# Designing a minibinder against a Knr4/Smi1-like domain

A tryptophan on one of the target's strands is the landmark of this site, with acidic side chains around it and a proline-glycine loop nearby. The target is a Knr4/Smi1-like domain-containing protein from Betaproteobacteria, and the binder is a helical minibinder of 68 residues.

Target sequence: MLKGDIPDKRECVLRDFERTINQTLPAAYRQFLLSTGGDTPLGNSFVVDEGDETWETEVSFFGLQTGAYCLYSVPENFIEYKGRIPTHLIPIGNDPGGNLICISIADETRGQVFFADHEYFSYDGEPNNDNAKFLAESITDFLDSLRDCLRN

Starting binder: MDERDRELVEMLKRVNPNDPEAVSELYRAMEPRRLRRILREASPEEREEIIRLVREKGLPWFERNLPR

Backbone model:
């Protein structure tokens, strides 16, 4: 359970966020947040495919914390990265390099999970839609793809 | 290796692994994919030295991505 997570408040925090974005989050992701509070699995590594090479990174999920721990929350990170990534991508976690793992709320890609490379974040205007890399069809598929960081 | 890659190797040499902010700055600048490219392009001697530095510093995100 994440520090600052309050299970009895998860539904309220989530509903308030959905009002802020004027739509619901993808159902599987909503269930993940409600059931776990966004707690990161022990095996949290995944592969990023760069075309001619692959590499491994990891995810630390954001949760539904409020108050002193809100910097680790989905709502606060949505605000933090607004204008830097495409508006339809909701940050759901980050990696040690400051890249984002995101979930789409656009109709055509709803529920799909993407990797947003921090080197392509917008700092002077419109976010670039073409730089996010597809990771999974759903949060369920993404969670199933996570593995132990050990490669022995 | 180009000039940017050499700067990143210098950051690796100087990083204090017990300073989380310094490690985070290094990770942001030289992610494992760039480390792998640097190793591929380095001379055999430089490659061995960089690998030794990564292990000696104890940088888990880099260590996981070292070539076998």
């Amino acid at each position: 359970m994440l520090k600052g997570d309050i299970p009895d408040k998860r539904e309220c925090v989530l509903r308030d966020f959905e009002r802020t974005i004027n739509q619901t989050l993808p159902a599987a992701y909503r269930q993940f947040l409600l059931s776990t509070g966004g707690d990161t699995p022990l095996g949290n590594s995944f592969v990023v495919d760069e075309g001619d090479e692959t590499w491994e990174t990891e995810v630390s999920f954001f949760g539904l914390q409020t108050g002193a721990y809100c910097l680790y929350s989905v709502p606060e990170n949505f605000i933090e990265y607004k204008g830097r990534i495409p508006t339809h991508l909701i940050p759901i976690g980050n990696d040690p390099g400051g890249n984002l793992i995101c979930i789409s709320i656009a109709d055509e890609t709803r529920g799909q999970v993407f990797f947003a490379d921090h080197e392509y974040f917008s700092y002077d205007g419109e976010p670039n839609n073409d730089n996010a890399k597809f990771l999974a069809e759903s949060i369920t598929d993404f969670l199933d793809s996570l593995r132990d960081c050990l490669r022995n | 290796m180009d000039e940017r890659d050499r700067e990143l190797v210098e950051m690796l040499k100087r990083v204090n692994p017990n300073d989380p902010e310094a490690v985070s700055e290094l990770y942001r600048a030289m992610e494992p994919r760039r480390l792998r490219r640097i190793l591929r392009e380095a001379s055999p001697e430089e490659r061995e030295e960089i690998i030794r530095l990564v292990r000696e510093k104890g940088l888990p995100w880099f260590e996981r991505n070292l070539p076998r």

All structures and binding outcomes here come from computation, not measurement. Every edit is to the binder, and each variant is built on the running best and compared with it.

## 1. E31S

E31S gives a far better predicted binder and becomes the running best. The loop glutamate hydrogen-bonds to the target's N99 and H118, but it also brings negative charge close to the target's D95 and D117. Serine makes no steady contact, and the binder's R28 stops packing against H118. Relief of charge repulsion seems to outweigh those losses.

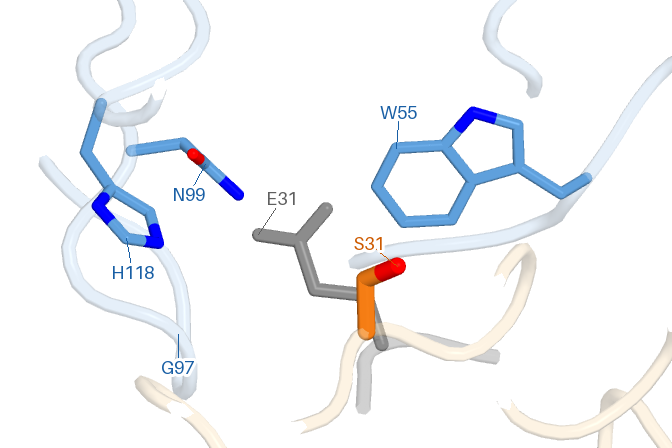
E31S near the target's W55, G97, N99 and H118, with the old side chain gray, the new one orange and target residues blue. Only one of the repeated predictions is pictured each time, with dashes for its possible hydrogen bonds; only those that persist from model to model count as bonds in the text.

## 2. R33G

R33G is computed to be favorable and is carried forward. This helix 3 arginine lies against the target's E50 and W55 and forms salt bridges with E50 and D117, whereas glycine only grazes E53 and W55. Other binder residues gain, however: R28 packs against H118 again, S31 against W55, and R36 against E53. Removing the side chain may let its neighbors settle closer.

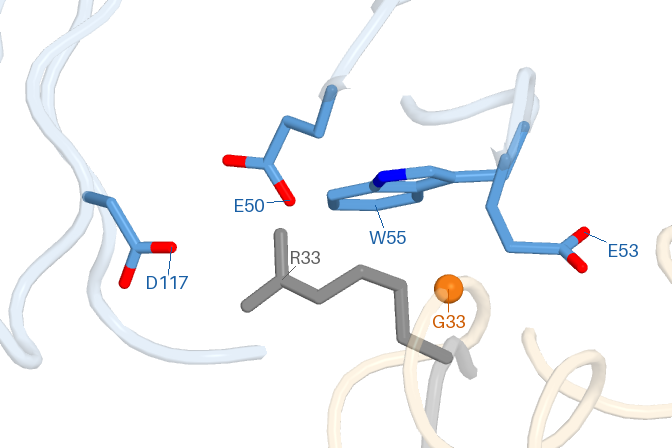
R33G with the target's E50, E53, W55 and D117.

## 3. G33E+R40Y

G33E+R40Y is a much poorer predicted binder, and no reliable binding mode emerges. Glutamate adds negative charge near the target's E53, while tyrosine, further along helix 3, cannot reproduce R40's salt bridges to the target's D52 and E53. Either could hurt, and this variant does not separate them.

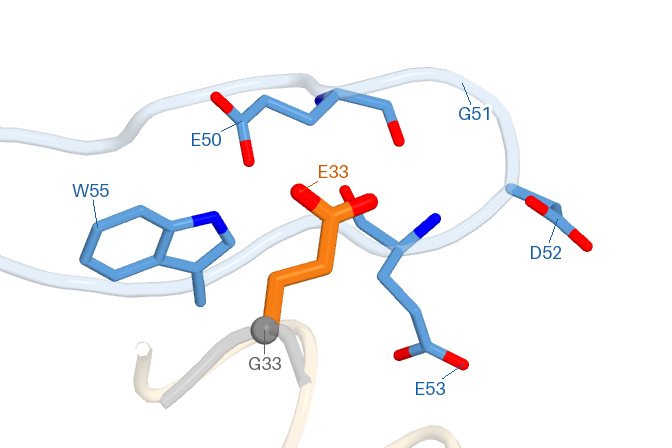
G33E, laid onto the earlier design's pose, with the target's E50, G51, D52, E53 and W55.

## 4. N65K

N65K is computed to be strongly unfavorable. The helix 5 asparagine rests against the target's E56 and hydrogen-bonds to its backbone. With lysine, the binder cannot be placed confidently. A positive charge looks attractive beside a glutamate, but the backbone bond probably needs the shorter amide.

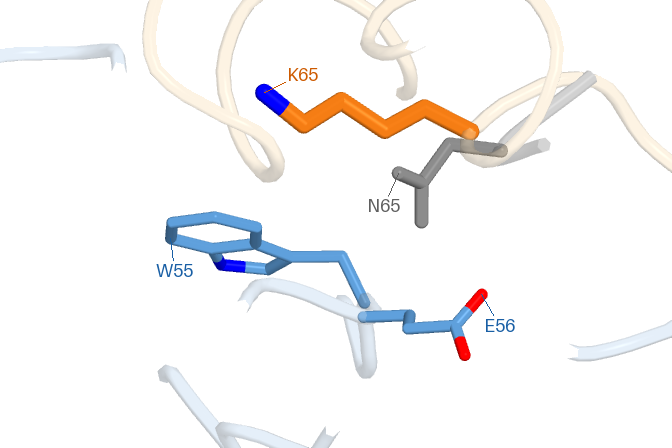
N65K, laid onto the earlier design's pose, with the target's W55 and E56.

## 5. P32M

With P32M, the design is a far poorer predicted binder. Proline sits at the start of helix 3, pressed against the target's W55, and methionine leaves the docking uncertain. Proline rings stack well on aromatic side chains and restrain the backbone, and flexible methionine may replace neither role.

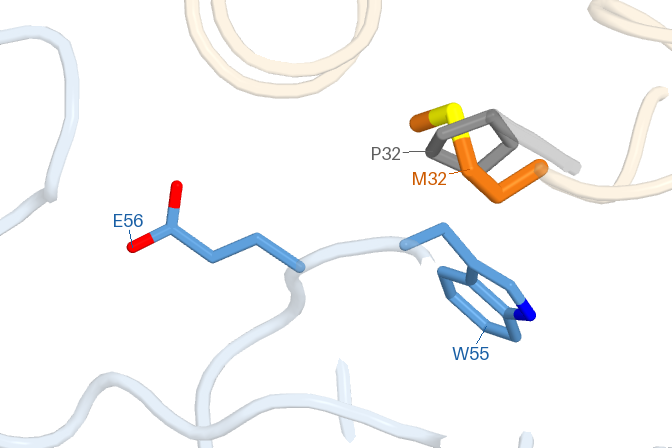
P32M with the target's W55 and E56.

## 6. R40T

R40T leaves predicted binding about the same, so the running best keeps arginine. Threonine gives up the salt bridges to the target's D52 and E53, and the binder's R36 loses its hydrogen bond to the target's T54 backbone. R40's ion pairs appear dispensable, perhaps because water competes for them.

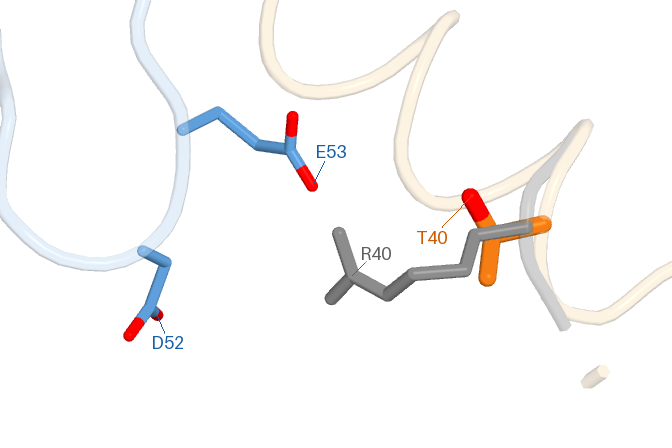
R40T with the target's D52 and E53.

## 7. W61Y+N65Y

W61Y+N65Y is computed to be highly unfavorable, with no dependable placement on the target. In helix 5, W61 lies across the target's W55, T57, D95, P96 and G97 and hydrogen-bonds to T57. Tyrosine offers a smaller ring there, and at position 65 it replaces the amide that binds the target's E56 backbone. Both changes plausibly cost something, but their shares are unknown.

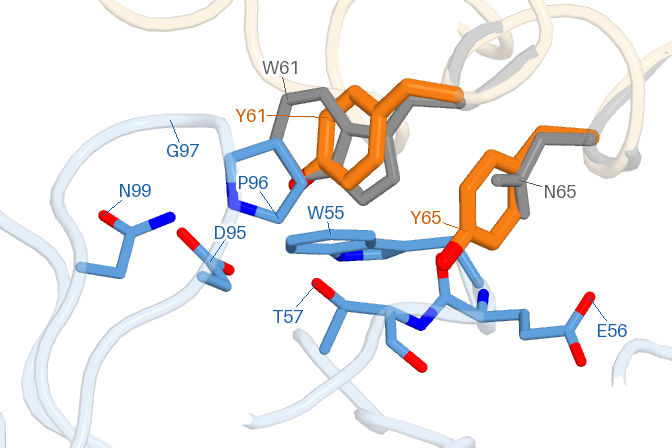
W61Y+N65Y, laid onto the earlier design's pose, with the target's W55, E56, T57, D95, P96, G97 and N99.

## 8. L8A+R37K

L8A+R37K is a better predicted binder and takes over as the running best. Position 8, in helix 1, has no steady target contact before or after, and position 37, in helix 3, only brushes the target's E53 as either residue. A salt bridge appears between the binder's R4 and the target's E119. Helix 1 may shift a little, but the edited residues' own contacts do not explain the gain, and neither edit can be credited alone.

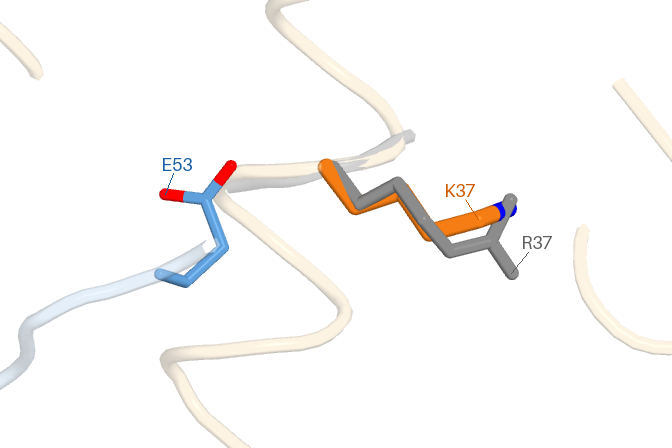
R37K with the target's E53.

## 9. S24Q

Predicted binding is essentially unchanged by S24Q, and serine stays. Both side chains just skim the target's P96 from helix 2. The longer glutamine finds no new partner, which suggests a peripheral position.

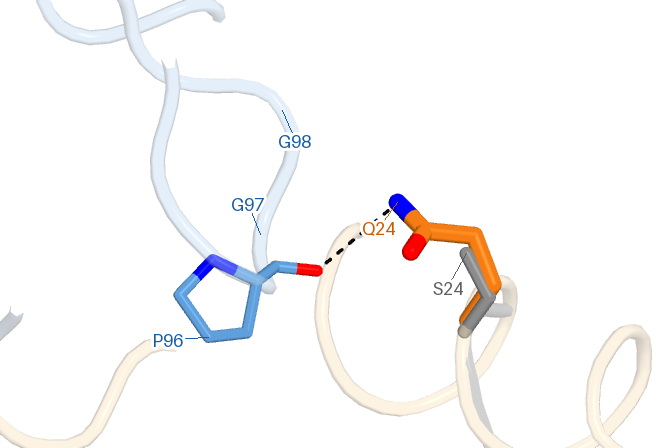
S24Q with the target's P96, G97 and G98.

## 10. P32I

P32I makes a much poorer predicted binder. Isoleucine still packs against the target's W55, but the binder's R28, S31 and R36 lose their packing on H118, W55 and E53, respectively. Together with the methionine result, this suggests that hydrophobicity is not enough and that proline's compact, rigid shape positions the neighboring residues.

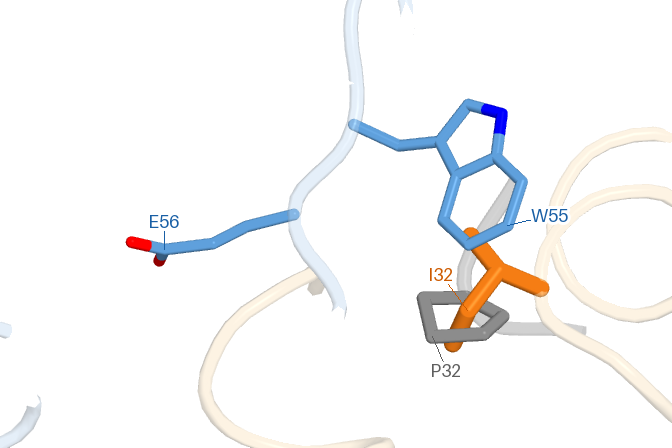
P32I with the target's W55 and E56.

## 11. R36E+E63R

R36E+E63R is computed to be very unfavorable and yields no convincing complex. From helix 3, R36 lies along the target's E53, pairs with its charge and hydrogen-bonds to the T54 backbone. E63, in helix 5, has no steady target contact. Placing a glutamate opposite E53 is the likelier culprit, though the edits are not separated here.

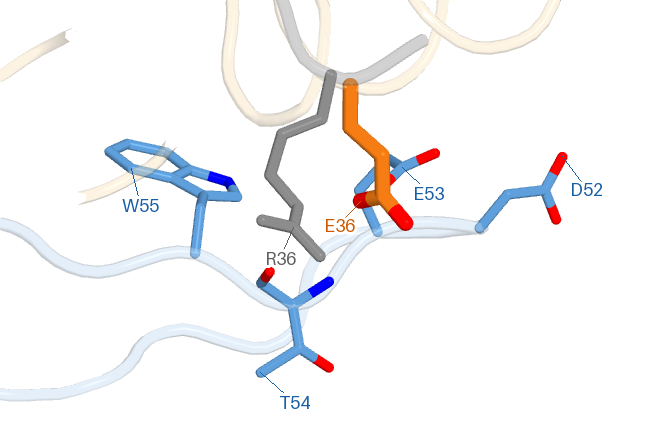
R36E, laid onto the earlier design's pose, with the target's D52, E53, T54 and W55.

## 12. G33R

G33R, which restores the starting residue, is a far poorer predicted binder. The salt bridges to the target's E50 and D117 return, but the binder's S31 comes off W55 and its R36 stops packing against E53. This largely reverses the trade in variant 2, again suggesting that close fit here is worth more than those ion pairs.

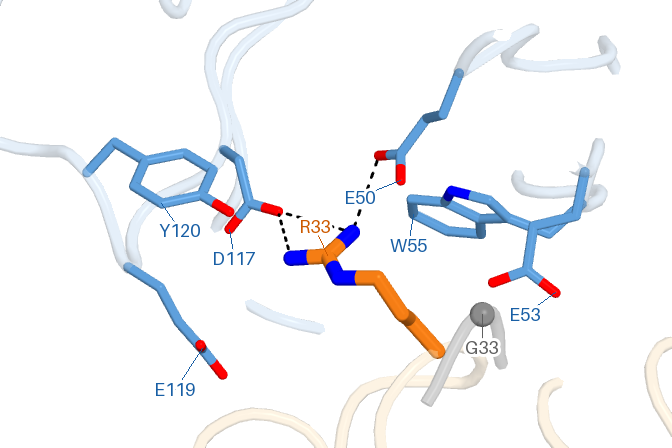
G33R with the target's E50, E53, W55, D117, E119 and Y120.

## 13. R64L

The computed effect of R64L is strongly unfavorable. In the running best, this helix 5 arginine hydrogen-bonds to the target's S45, rests on E56 and forms a salt bridge with E58. Leucine packs against E56, T57 and C149 but can make neither polar interaction. The binder's R36 and W61 also lose packing on E53 and D95, respectively, so the new nonpolar contact appears to be a poor exchange.

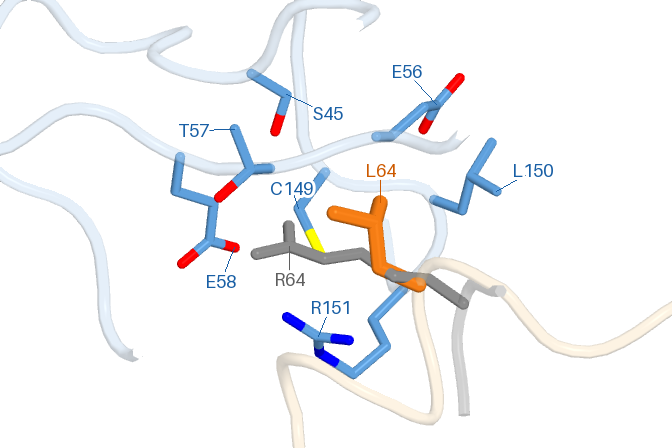
R64L with the target's S45, E56, T57, E58, C149, L150 and R151.

## 14. R36Y

R36Y on its own gives a much poorer predicted binder, whose position on the target is unresolved. Tyrosine cannot form arginine's salt bridge to the target's E53, and its rigid ring may be unable to reach the T54 backbone in the same way. Since glutamate here was also part of a poorer variant, the position seems to need a long, positive hydrogen-bond donor.

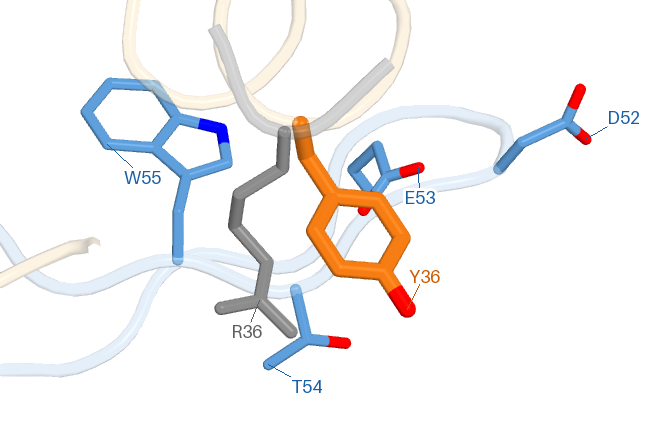
R36Y, laid onto the earlier design's pose, with the target's D52, E53, T54 and W55.

## 15. R64Q

R64Q is computed to be markedly unfavorable, with no trustworthy docked structure. Glutamine can donate hydrogen bonds, but it is shorter than arginine and neutral. Taken with leucine, it suggests that engaging the target's S45 and E58 together takes arginine's reach and charge.

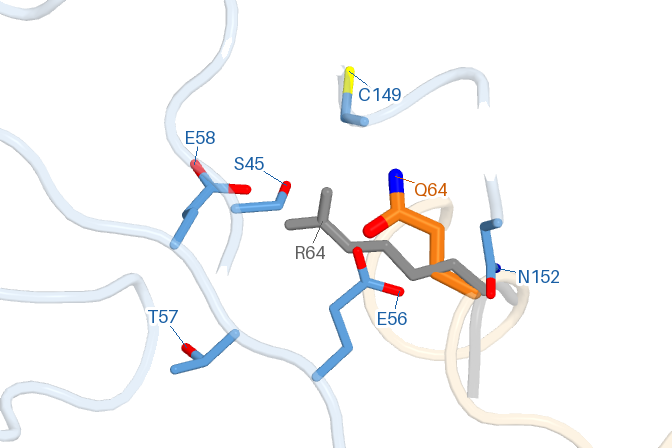
R64Q, laid onto the earlier design's pose, with the target's S45, E56, T57, E58, C149 and N152.

## 16. G33S

G33S is a far poorer predicted binder. Serine makes only glancing contact with the target's E50, E53 and W55, yet the binder's S31, R36 and W61 lose their packing on W55, E53 and D95, respectively. Every alternative tried at position 33 fares worse than glycine, although glutamate came with a second edit. There may be no room for a side chain, or the backbone may need glycine's flexibility.

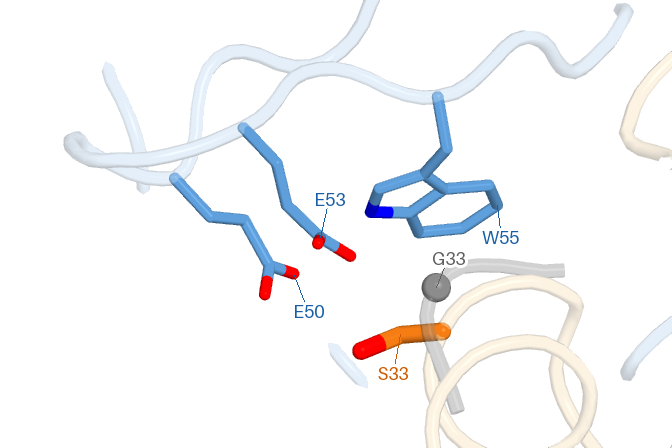
G33S with the target's E50, E53 and W55.

## What this target wants

The overall best is variant 8, which carries L8A+E31S+R33G+R37K. It is a far better predicted binder than the starting design, and its interface is modelled with confidence.

Final binder: MDERDREAVEMLKRVNPNDPEAVSELYRAMSPGRLRKILREASPEEREEIIRLVREKGLPWFERNLPR

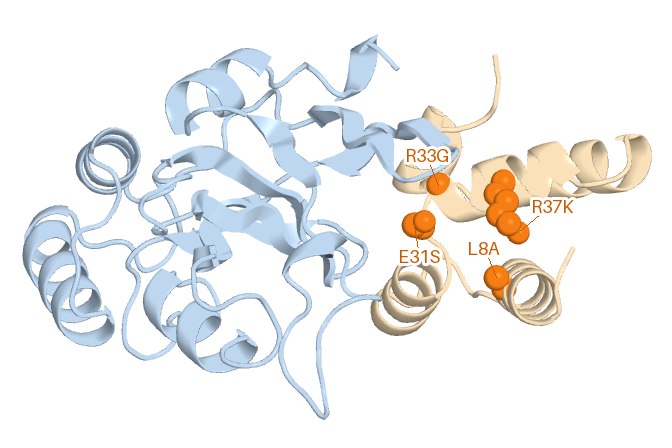
The final complex, with the target pale blue, the binder pale orange and the side chains that differ from the start as orange spheres.

The predictions favor a close fit around the target's W55, with a small neutral residue at binder position 31, proline at 32 and glycine at 33. They favor arginine at 36, for the target's E53 and T54 backbone, and at 64, for its S45 and E58. Asparagine at 65 supplies a hydrogen bond to the target's E56 backbone. W61 covers the target's T57 and D95 to G97 and looks worth keeping, though it was never edited alone.

Among the binder's unedited residues, Y27 packs against P96, R28 engages H118, and R4 and R34 pair with E119. Position 24 tolerates glutamine, and position 40 tolerates threonine.

The predictions argue against negative charge near the target's D95 and D117, a side chain at binder position 33, and flexible or branched replacements for its P32. Positive charge is no general remedy on this acidic surface: lysine at 65 and arginine at 33 are both computed to be unfavorable. Charge seems to help only where the side chain also fits.